# Fitting an antibody to a helix-and-strand surface of a monooxygenase

A surface that mixes oily and charged side chains poses a particular chemical problem. A binder has to cover the nonpolar groups closely enough to exclude water, without stranding nearby charges away from solvent or a partner. The target here, an antibiotic biosynthesis monooxygenase from the Terrabacteria group, presented such a surface to an antibody Fv. All structures and binding effects described here were computed, and none was measured.

Target sequence: MTTMFVRHKVNDYGQWKRAYDEVASVRKAKGVTAASVHRDAKDPNTIIITHQFQNLDAAMAFANSEDLKSAMMKAGVSGPPEFWFSEDIERTPY

Starting antibody: VH: QVQLQQPGAELVRPGASVKLSCKASGYFANLAVLNWFKQRPDQGLEWIGRIIMIISSTHYNQKFKDKAILTVDRSSSTAYMQLSSLTSEDSAVYYCTRLRYDDGANKILDYWGQGTSVTVSS VL: DVVMTQTPLSLPVSLGDQASISCRSSQTLVNSNGNTLLHWYLQKPGQSPKLLIYKVSNRESGVPDRFSGSGSGTDFTLKISRVEAEDLGVYFCSQTLQYPYTFGGGTKLEIK

This is the structural model for those sequences.
């Protein structure tokens, strides 16, 4: 399993979240198996997102898709996003 | 759209090393997956390897594992290929090319840099 | 390695002729999603390769409709319905199913 982490600024959280929610089926079709959305504690217009994929290839295909680029522009992403790609090792519920 | 810029020519001596650059520009330039090819007229196009720029992840053709080293400088969005222990067999045009993902994971080499002509004079 | 074999090596034509170029792969090029990862490029003298056709039969944006690709299994064909001067150069087939990515030896389309 691969987790892609994305951090970016948005013009308006409400606008971004509505646009993000509207494309949930596209994310699933593109191989996202789970997602989480977080607001930075210091700057609530900085958003941290996680998307899980079966493998690194699926994550890279999603990250390089025109659909993602278009969605970020429409949602009001206001600066260059930062990306991290990781191998999932463990998740521990307590 | 990502653009790829390569220098036009390098003249080098046998036994030396050369470091070829491929500068990616455009939106999301550091997400590029770049592939390197060698072209000699009588041997066609040979895949050297690829690098996933954002994580510096490499995969090499076994034929080139002792000849080529792929690196990236993310601050300048520039990929590099270092060729070592140069001989006349290394005289070729070297291309960097972008991998496009079509319909998910379908990989296509869709945009090619202009190529760097390496001449090893001996 | 997947070997890509092109025929003919040289294809002399007159302008306006139909041209047909064959490519054979040493194995099938179908991935787990059912897509065939066979592509065609044109390289004009002094230039880098340019993508013409991807996944057997899909024309890249900006490629004229006189170019068409077909085939299945291990046998593939690129056709040019009416050759123009700008079509002259070396044509390559390639595969991206598996490492190493491989190209055919090329077919030079030239004036008779």
């Amino acid at each position: 399993m691969t987790t892609m982490f994305v951090r970016h600024k948005v013009n308006d959280y409400g606008q971004w979240k509505r646009a993000y929610d509207e494309v949930a089926s596209v994310r699933k079709a593109k191989g996202v198996t789970a997602a989480s959305v977080h607001r930075d504690a210091k700057d609530p217009n900085t958003i941290i997102i996680t998307h899980q994929f079966q493998n690194l290839d699926a994550a890279m295909a999603f990250a390089n898709s025109e659909d993602l680029k278009s969605a970020m522009m429409k949602a009001g992403v206001s600066g260059p996003p930062e990306f991290w790609f990781s191998e999932d090792i463990e998740r521990t519920p307590y | 759209q990502v653009q790829l810029q390569q220098p036009g020519a390098e003249l080098v001596r046998p036994g030396a090393s050369v470091k070829l650059s491929c500068k990616a520009s455009g939106y999301f330039a550091n997400l590029a997956v770049l592939n390197w090819f060698k072209q000699r007229p009588d041997q066609g196009l040979e895949w050297i390897g690829r690098i996933i720029m954002i994580i510096s992840s490499t995969h090499y053709n076994q034929k080139f594992k002792d000849k080529a080293i792929l690196t990236v400088d993310r601050s300048s969005s520039t990929a590099y290929m270092q060729l070592s222990s140069l001989t006349s067999e290394d005289s070729a045009v070297y291309y960097c090319t972008r991998l496009r993902y079509d319909d998910g994971a379908n990989k296509i080499l869709d945009y090619w840099g202009q190529g760097t002509s390496v001449t090893v004079s001996s | 390695d997947v070997v890509m074999t092109q025929t003919p090596l040289s294809l002399p034509v007159s302008l306006g002729d139909q041209a047909s170029i064959s490519c054979r792969s040493s194995q099938t090029l179908v991935n787990s999603n059912g897509n065939t990862l066979l592509h065609w490029y044109l390289q004009k003298p002094g230039q880098s390769p340019k993508l013409l056709i991807y996944k057997v039969s899909n024309r890249e944006s900006g490629v004229p409709d006189r170019f068409s690709g077909s085939g299945s299994g291990t046998d593939f064909t690129l056709k040019i319905s009416r050759v123009e001067a700008e079509d002259l150069g070396v044509y390559f087939c390639s595969q991206t199913l598996q490492y190493p990515y491989t190209f055919g030896g090329g077919t030079k389309l030239e004036i008779k």

Residues are numbered sequentially along each chain, without an antibody numbering scheme.

In the starting model, heavy-chain F28 lay against target K69, M72, P81 and F83. Heavy-chain L31, also in CDR-H1, touched target A63, F83 and F85, and its backbone hydrogen-bonded to target N64. In CDR-H2, heavy-chain I52, I54 and I55 together covered target L56, M60 and F85. In CDR-H3, heavy-chain Y101 rested on target M60 and A61, while heavy-chain K107 formed a salt bridge with target D57.

Each variant was built from the working design, the best so far, and compared with it.

## Variant 1: heavy-chain I55L

Heavy-chain I55L left predicted affinity essentially unchanged. Leucine touched target L56 and F85, just as isoleucine had. The two side chains share size and hydrophobicity, and moving the branch point seemed to matter little here. The starting antibody remained the working design.

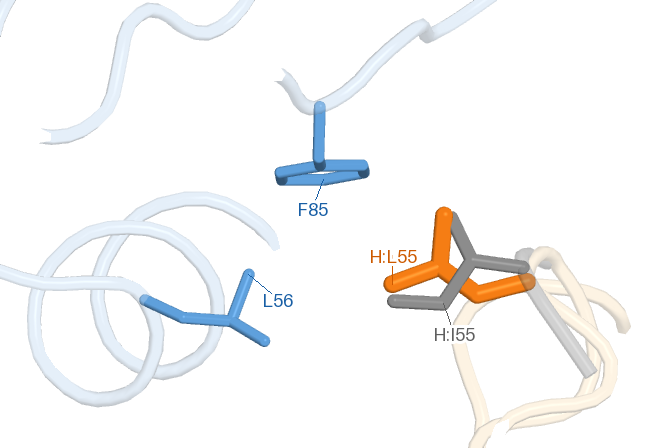
Heavy-chain I55L beside target L56 and F85, with the old side chain in gray, the new one in orange and target residues in blue. Only one of the repeated predictions is pictured each time, with dashes for its possible hydrogen bonds; the discussion ignores those that don't recur across predictions.

## Variant 2: heavy-chain Y101K

Heavy-chain Y101K was predicted to weaken binding greatly. Tyrosine had covered target M60 and A61, whereas the lysine variant could not be placed reliably on the target. A flexible, charged chain is probably a poor substitute for a broad ring over these nonpolar helix residues. Tyrosine stayed.

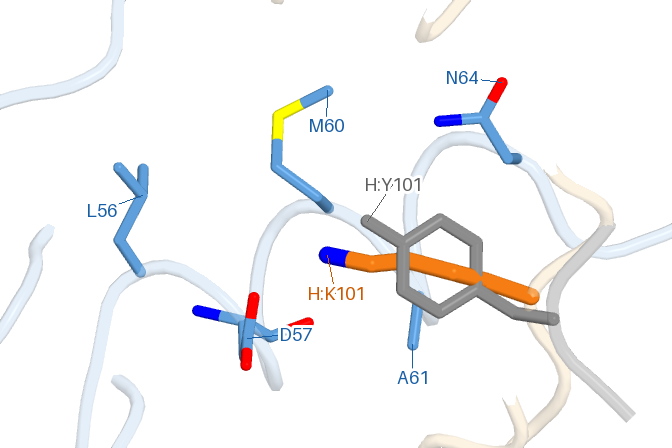
Heavy-chain Y101K, laid onto the earlier design's pose, near target L56, D57, M60, A61 and N64.

## Variant 3: heavy-chain N30F/A32L/G104A

Heavy-chain N30F/A32L/G104A brought a predicted gain. Asparagine 30 had made no lasting contact, but phenylalanine there reached target F83. Position 32 still only grazed target N64, and position 104 lost its faint touch on target A61. Elsewhere, heavy-chain D103 gained a salt bridge with target K30, while heavy-chain I55 lost contact with target L56.

The aromatic pairing and the salt bridge are both plausible contributors, though no edit was tested alone. This variant became the working design.

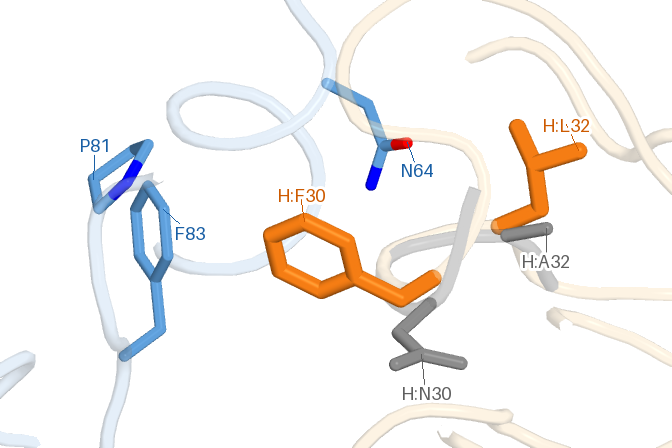
Heavy-chain N30F and A32L with target N64, P81 and F83.

## Variant 4: heavy-chain L32P/I55V/Y101E

With heavy-chain L32P/I55V/Y101E, predicted affinity fell sharply. No dependable binding arrangement emerged. Proline could have constrained CDR-H1, valine shortened a side chain that had touched target F85, and glutamate replaced the ring over target M60 and A61 with a charge. Their effects could not be separated, and none was kept.

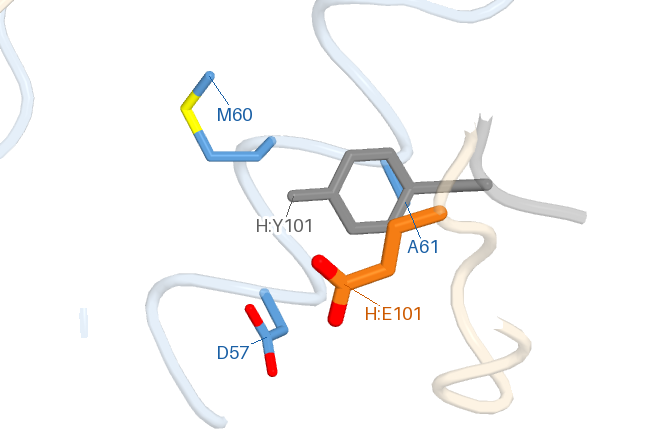
Heavy-chain Y101E, laid onto the earlier design's pose, near target D57, M60 and A61.

## Variant 5: heavy-chain Y27K/F30M/L32V

Heavy-chain Y27K/F30M/L32V was expected to reduce affinity. Tyrosine 27 had lain against target K69, but lysine only brushed target G79, P80 and P81. Methionine 30 failed to hold the contact with target F83, and valine 32 stayed marginal beside target N64.

A ring can rest along a lysine's hydrocarbon stem, whereas another lysine brings a repelling charge. Losing either aromatic contact may have contributed, and the working design was retained.

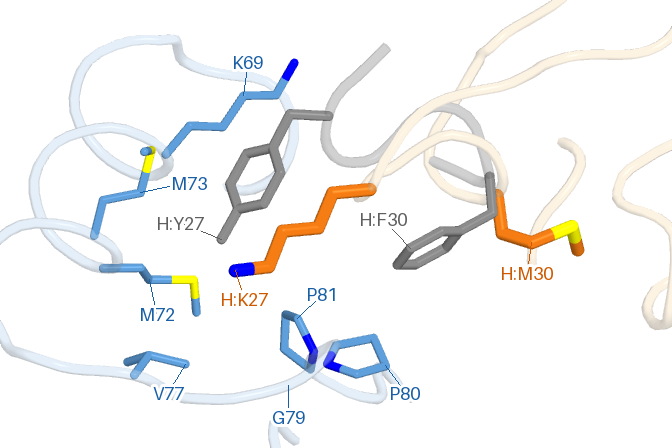
Heavy-chain Y27K and F30M with target K69, M72, M73, V77, G79, P80 and P81.

## Variant 6: heavy-chain L31H

The single edit heavy-chain L31H produced a large predicted loss. Leucine had nestled among target A63, F83 and F85, with its backbone bonded to target N64. With histidine, the model no longer settled on a trustworthy complex. Its rigid, polar ring probably suited this nonpolar spot poorly, so leucine was kept.

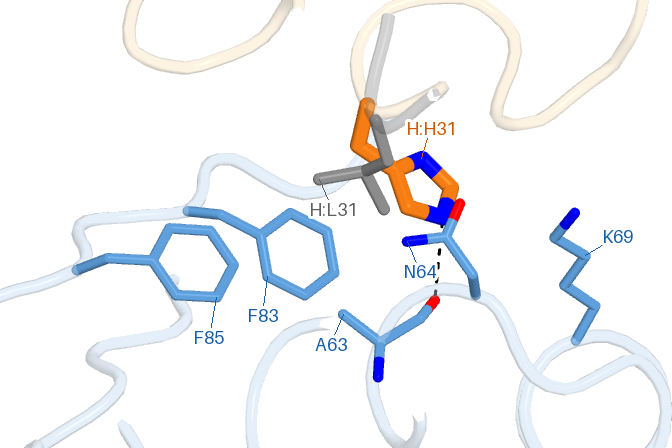
Heavy-chain L31H with target A63, N64, K69, F83 and F85.

## Variant 7: heavy-chain F28Y/L31E/L32R

Heavy-chain F28Y/L31E/L32R was predicted to weaken binding severely. The antibody's placement became uncertain, so no new contacts could be interpreted. Glutamate 31 would bring a charge against target F83 and F85, which is costly if water is excluded. The hydroxyl added at position 28 and the arginine at 32 may also have mattered. The variant was set aside.

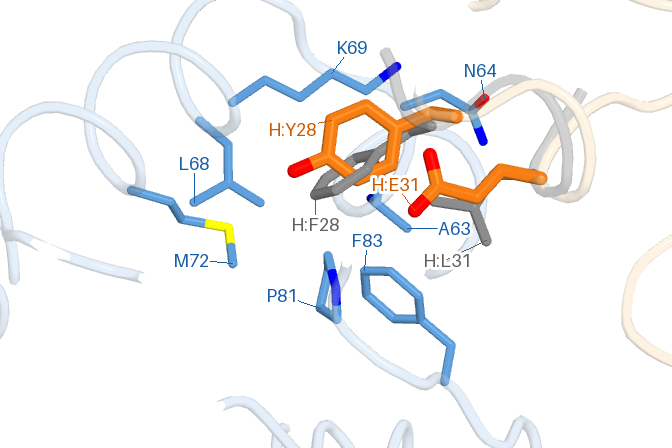
Heavy-chain L31E and F28Y with target A63, N64, L68, K69, M72, P81 and F83.

## Variant 8: heavy-chain L31T/D102Y/K107R

Predicted affinity decreased steeply for heavy-chain L31T/D102Y/K107R. This variant also lacked a convincing bound arrangement. Threonine is shorter and more polar than leucine and might cover target F83 and F85 poorly. Arginine preserved the charge that had paired with target D57, though with different geometry, and aspartate 102 had had no stable partner. Position 31 was a reasonable suspect, without being isolated. The edits were dropped.

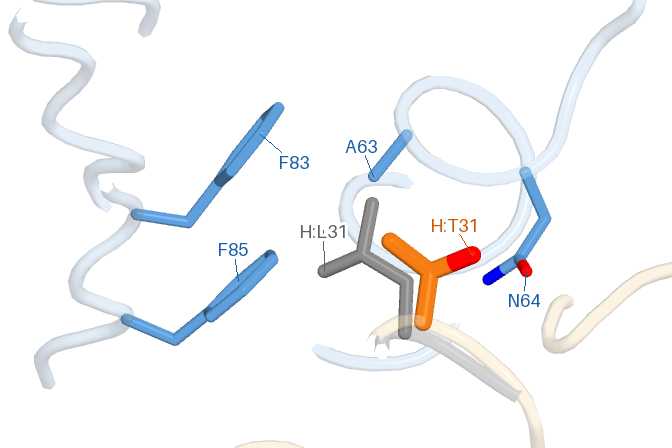
Heavy-chain L31T, laid onto the earlier design's pose, near target A63, N64, F83 and F85.

## Variant 9: heavy-chain I55L/L99T and light-chain Y101W

Heavy-chain I55L/L99T with light-chain Y101W was expected to enhance affinity. Isoleucine 55 had been touching only target F85, and leucine recovered the contact with target L56. Neighboring heavy-chain I54 also extended its reach to target F83. The other two edited positions made no persistent target contact before or after.

I55L had been neutral in the starting antibody, where the L56 contact already existed. It may have helped in this altered setting, or the other edits may have acted indirectly. All three were carried into the new working design.

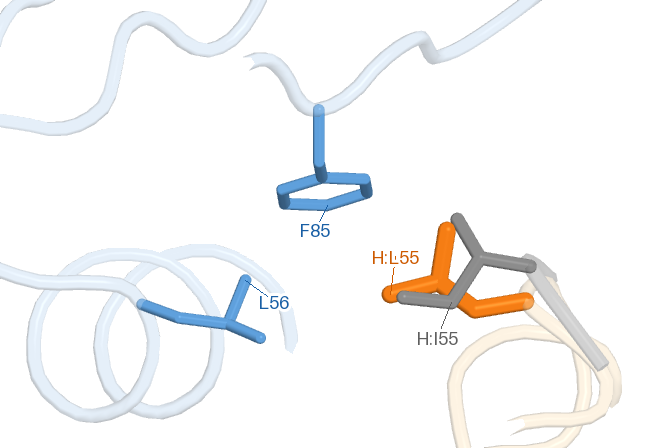
Heavy-chain I55L with target L56 and F85.

## Variant 10: heavy-chain Y101I

Heavy-chain Y101I gave a predicted loss. Isoleucine kept the contact with target A61 and touched target D57, but no longer covered target M60. Hydrophobicity alone was apparently insufficient, and tyrosine's length and flat face may have mattered too. The edit was not adopted.

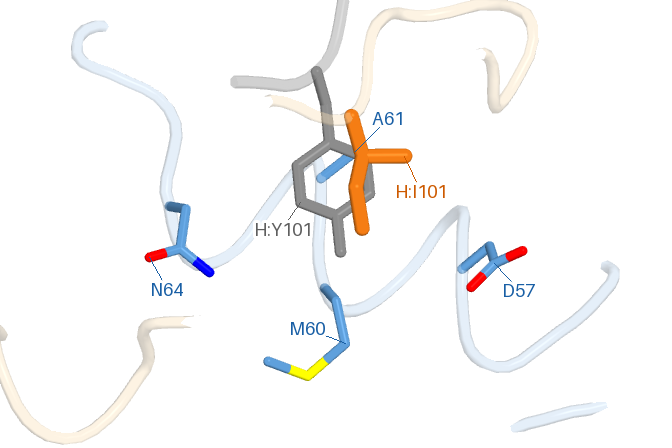
Heavy-chain Y101I with target D57, M60, A61 and N64.

## Variant 11: heavy-chain F28G/L32Q/I54R

Heavy-chain F28G/L32Q/I54R was expected to reduce affinity substantially. Glycine 28 gave up the packing against target M72, P81 and F83 and merely skimmed target N64, as did glutamine 32. Arginine 54 still touched target F85 but traded packing on target F83 for a hydrogen bond to its backbone. That bond probably could not repay the lost nonpolar coverage. The working design stood.

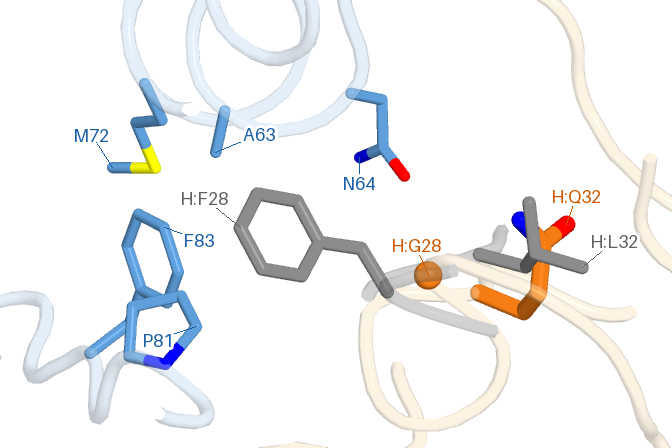
Heavy-chain F28G and L32Q with target A63, N64, M72, P81 and F83.

## Variant 12: heavy-chain F28M/A105V and light-chain V30L

Heavy-chain F28M/A105V with light-chain V30L made little difference to predicted affinity. Methionine 28 preserved the contacts with target M72, P81 and F83 and added target K69. Valine 105 lost alanine's faint contacts with target D57, A58 and A61, and the light-chain position remained uninvolved. The salt bridge between heavy-chain D103 and target K30 disappeared.

Gains and losses may have cancelled, but position 28 seemed able to manage without a ring. These edits were not carried forward.

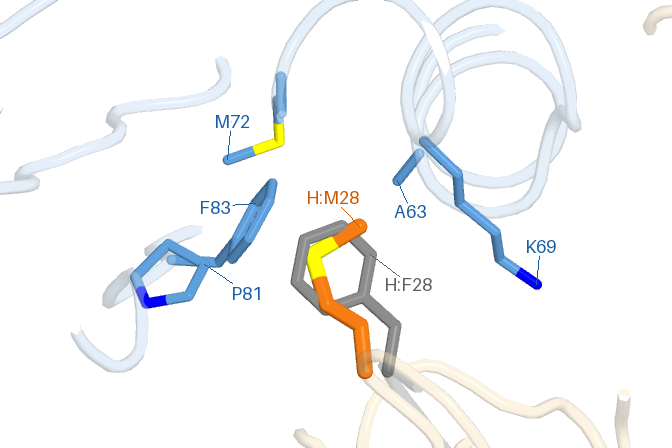
Heavy-chain F28M with target A63, K69, M72, P81 and F83.

## Variant 13: heavy-chain F28L

Heavy-chain F28L was predicted to strengthen binding. Leucine retained target P81 and F83 while giving up target M72, so the contacts alone did not explain the gain. A smaller nonpolar side chain may simply have fitted more comfortably. This variant became the working design.

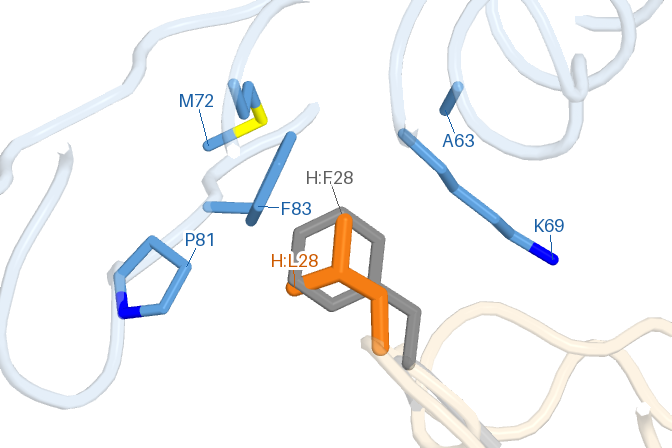
Heavy-chain F28L with target A63, K69, M72, P81 and F83.

## Variant 14: heavy-chain Y101T

For heavy-chain Y101T, the predicted loss was large. Threonine touched target A61 but not M60, and a new contact between heavy-chain L28 and target K69 did not compensate. Like isoleucine, threonine left the methionine uncovered, and its smaller, more polar side chain may explain the steeper drop. Tyrosine was retained.

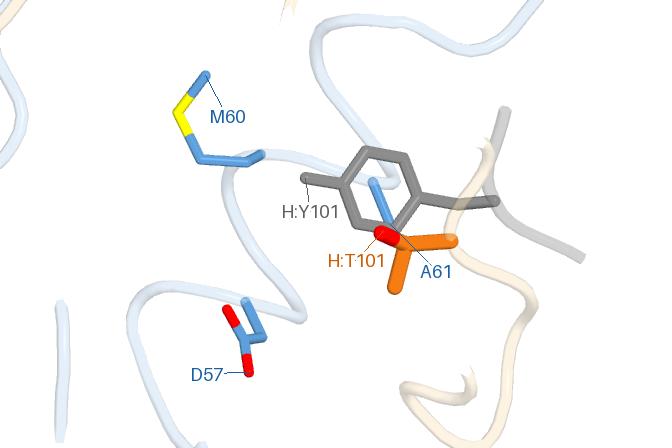
Heavy-chain Y101T with target D57, M60 and A61.

## Variant 15: heavy-chain Y27N/L32E/I52L

Predicted affinity dropped markedly with heavy-chain Y27N/L32E/I52L. Position 27 exchanged packing on target K69 and M73 for a backbone hydrogen bond to K69. Leucine 52 left target M60 and scarcely reached target L56, while glutamate 32 remained peripheral near target N64. Heavy-chain L28 gained target K69, but heavy-chain I54 lost target F83. Reduced packing in both loops was a likely cause, and the variant was discarded.

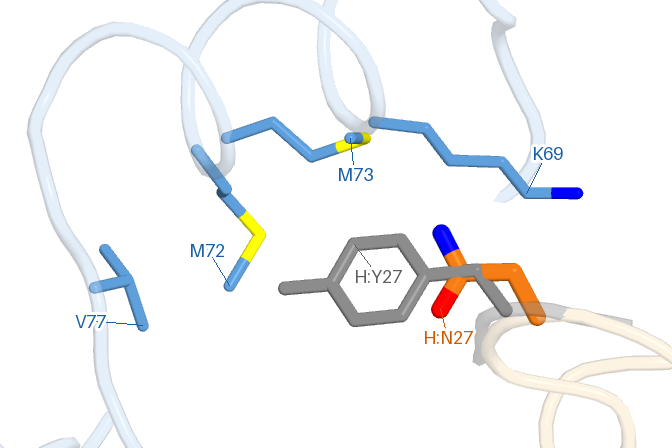
Heavy-chain Y27N with target K69, M72, M73 and V77.

## The resulting design

Variant 13 was the best overall, carrying heavy-chain F28L/N30F/A32L/I55L/L99T/G104A and light-chain Y101W. Its modelled interface was confident, and its predicted affinity was far higher than that of the starting antibody.

Final antibody: VH: QVQLQQPGAELVRPGASVKLSCKASGYLAFLLVLNWFKQRPDQGLEWIGRIIMILSSTHYNQKFKDKAILTVDRSSSTAYMQLSSLTSEDSAVYYCTRTRYDDAANKILDYWGQGTSVTVSS VL: DVVMTQTPLSLPVSLGDQASISCRSSQTLVNSNGNTLLHWYLQKPGQSPKLLIYKVSNRESGVPDRFSGSGSGTDFTLKISRVEAEDLGVYFCSQTLQYPWTFGGGTKLEIK

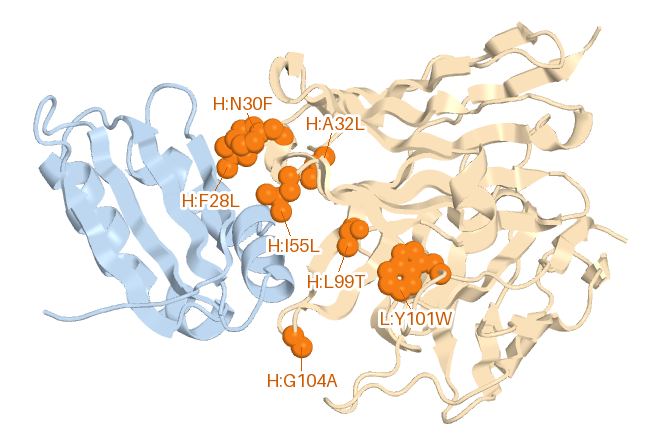
The whole final complex, with the target in pale blue, the antibody in pale orange and side chains that differ from the start as orange spheres.

## What this target wants from a binder

The predictions favored nonpolar coverage of the target's strand residues F83 and F85, supplied by heavy-chain L28, F30, L31, I54 and L55. Leucine was preferred to phenylalanine at heavy-chain position 28. At position 31, every variant that replaced leucine with a polar or charged residue fared much worse, although only histidine was tested alone.

On the helices, the models favored tyrosine at heavy-chain position 101, covering target M60 and A61, over lysine, isoleucine or threonine. Support for heavy-chain I52 on target M60, and heavy-chain Y27 on target K69 and M73, came only from combined edits.

The favored design paired heavy-chain D103 with target K30 and heavy-chain K107 with target D57, though neither salt bridge was tested in isolation. Heavy-chain R98 sat near the like charge of target K69, a possible liability that went unexplored.

Above all, the predictions argued against putting polar or charged groups on the nonpolar patch, leaving target M60 uncovered, or trading broad packing for a lone hydrogen bond.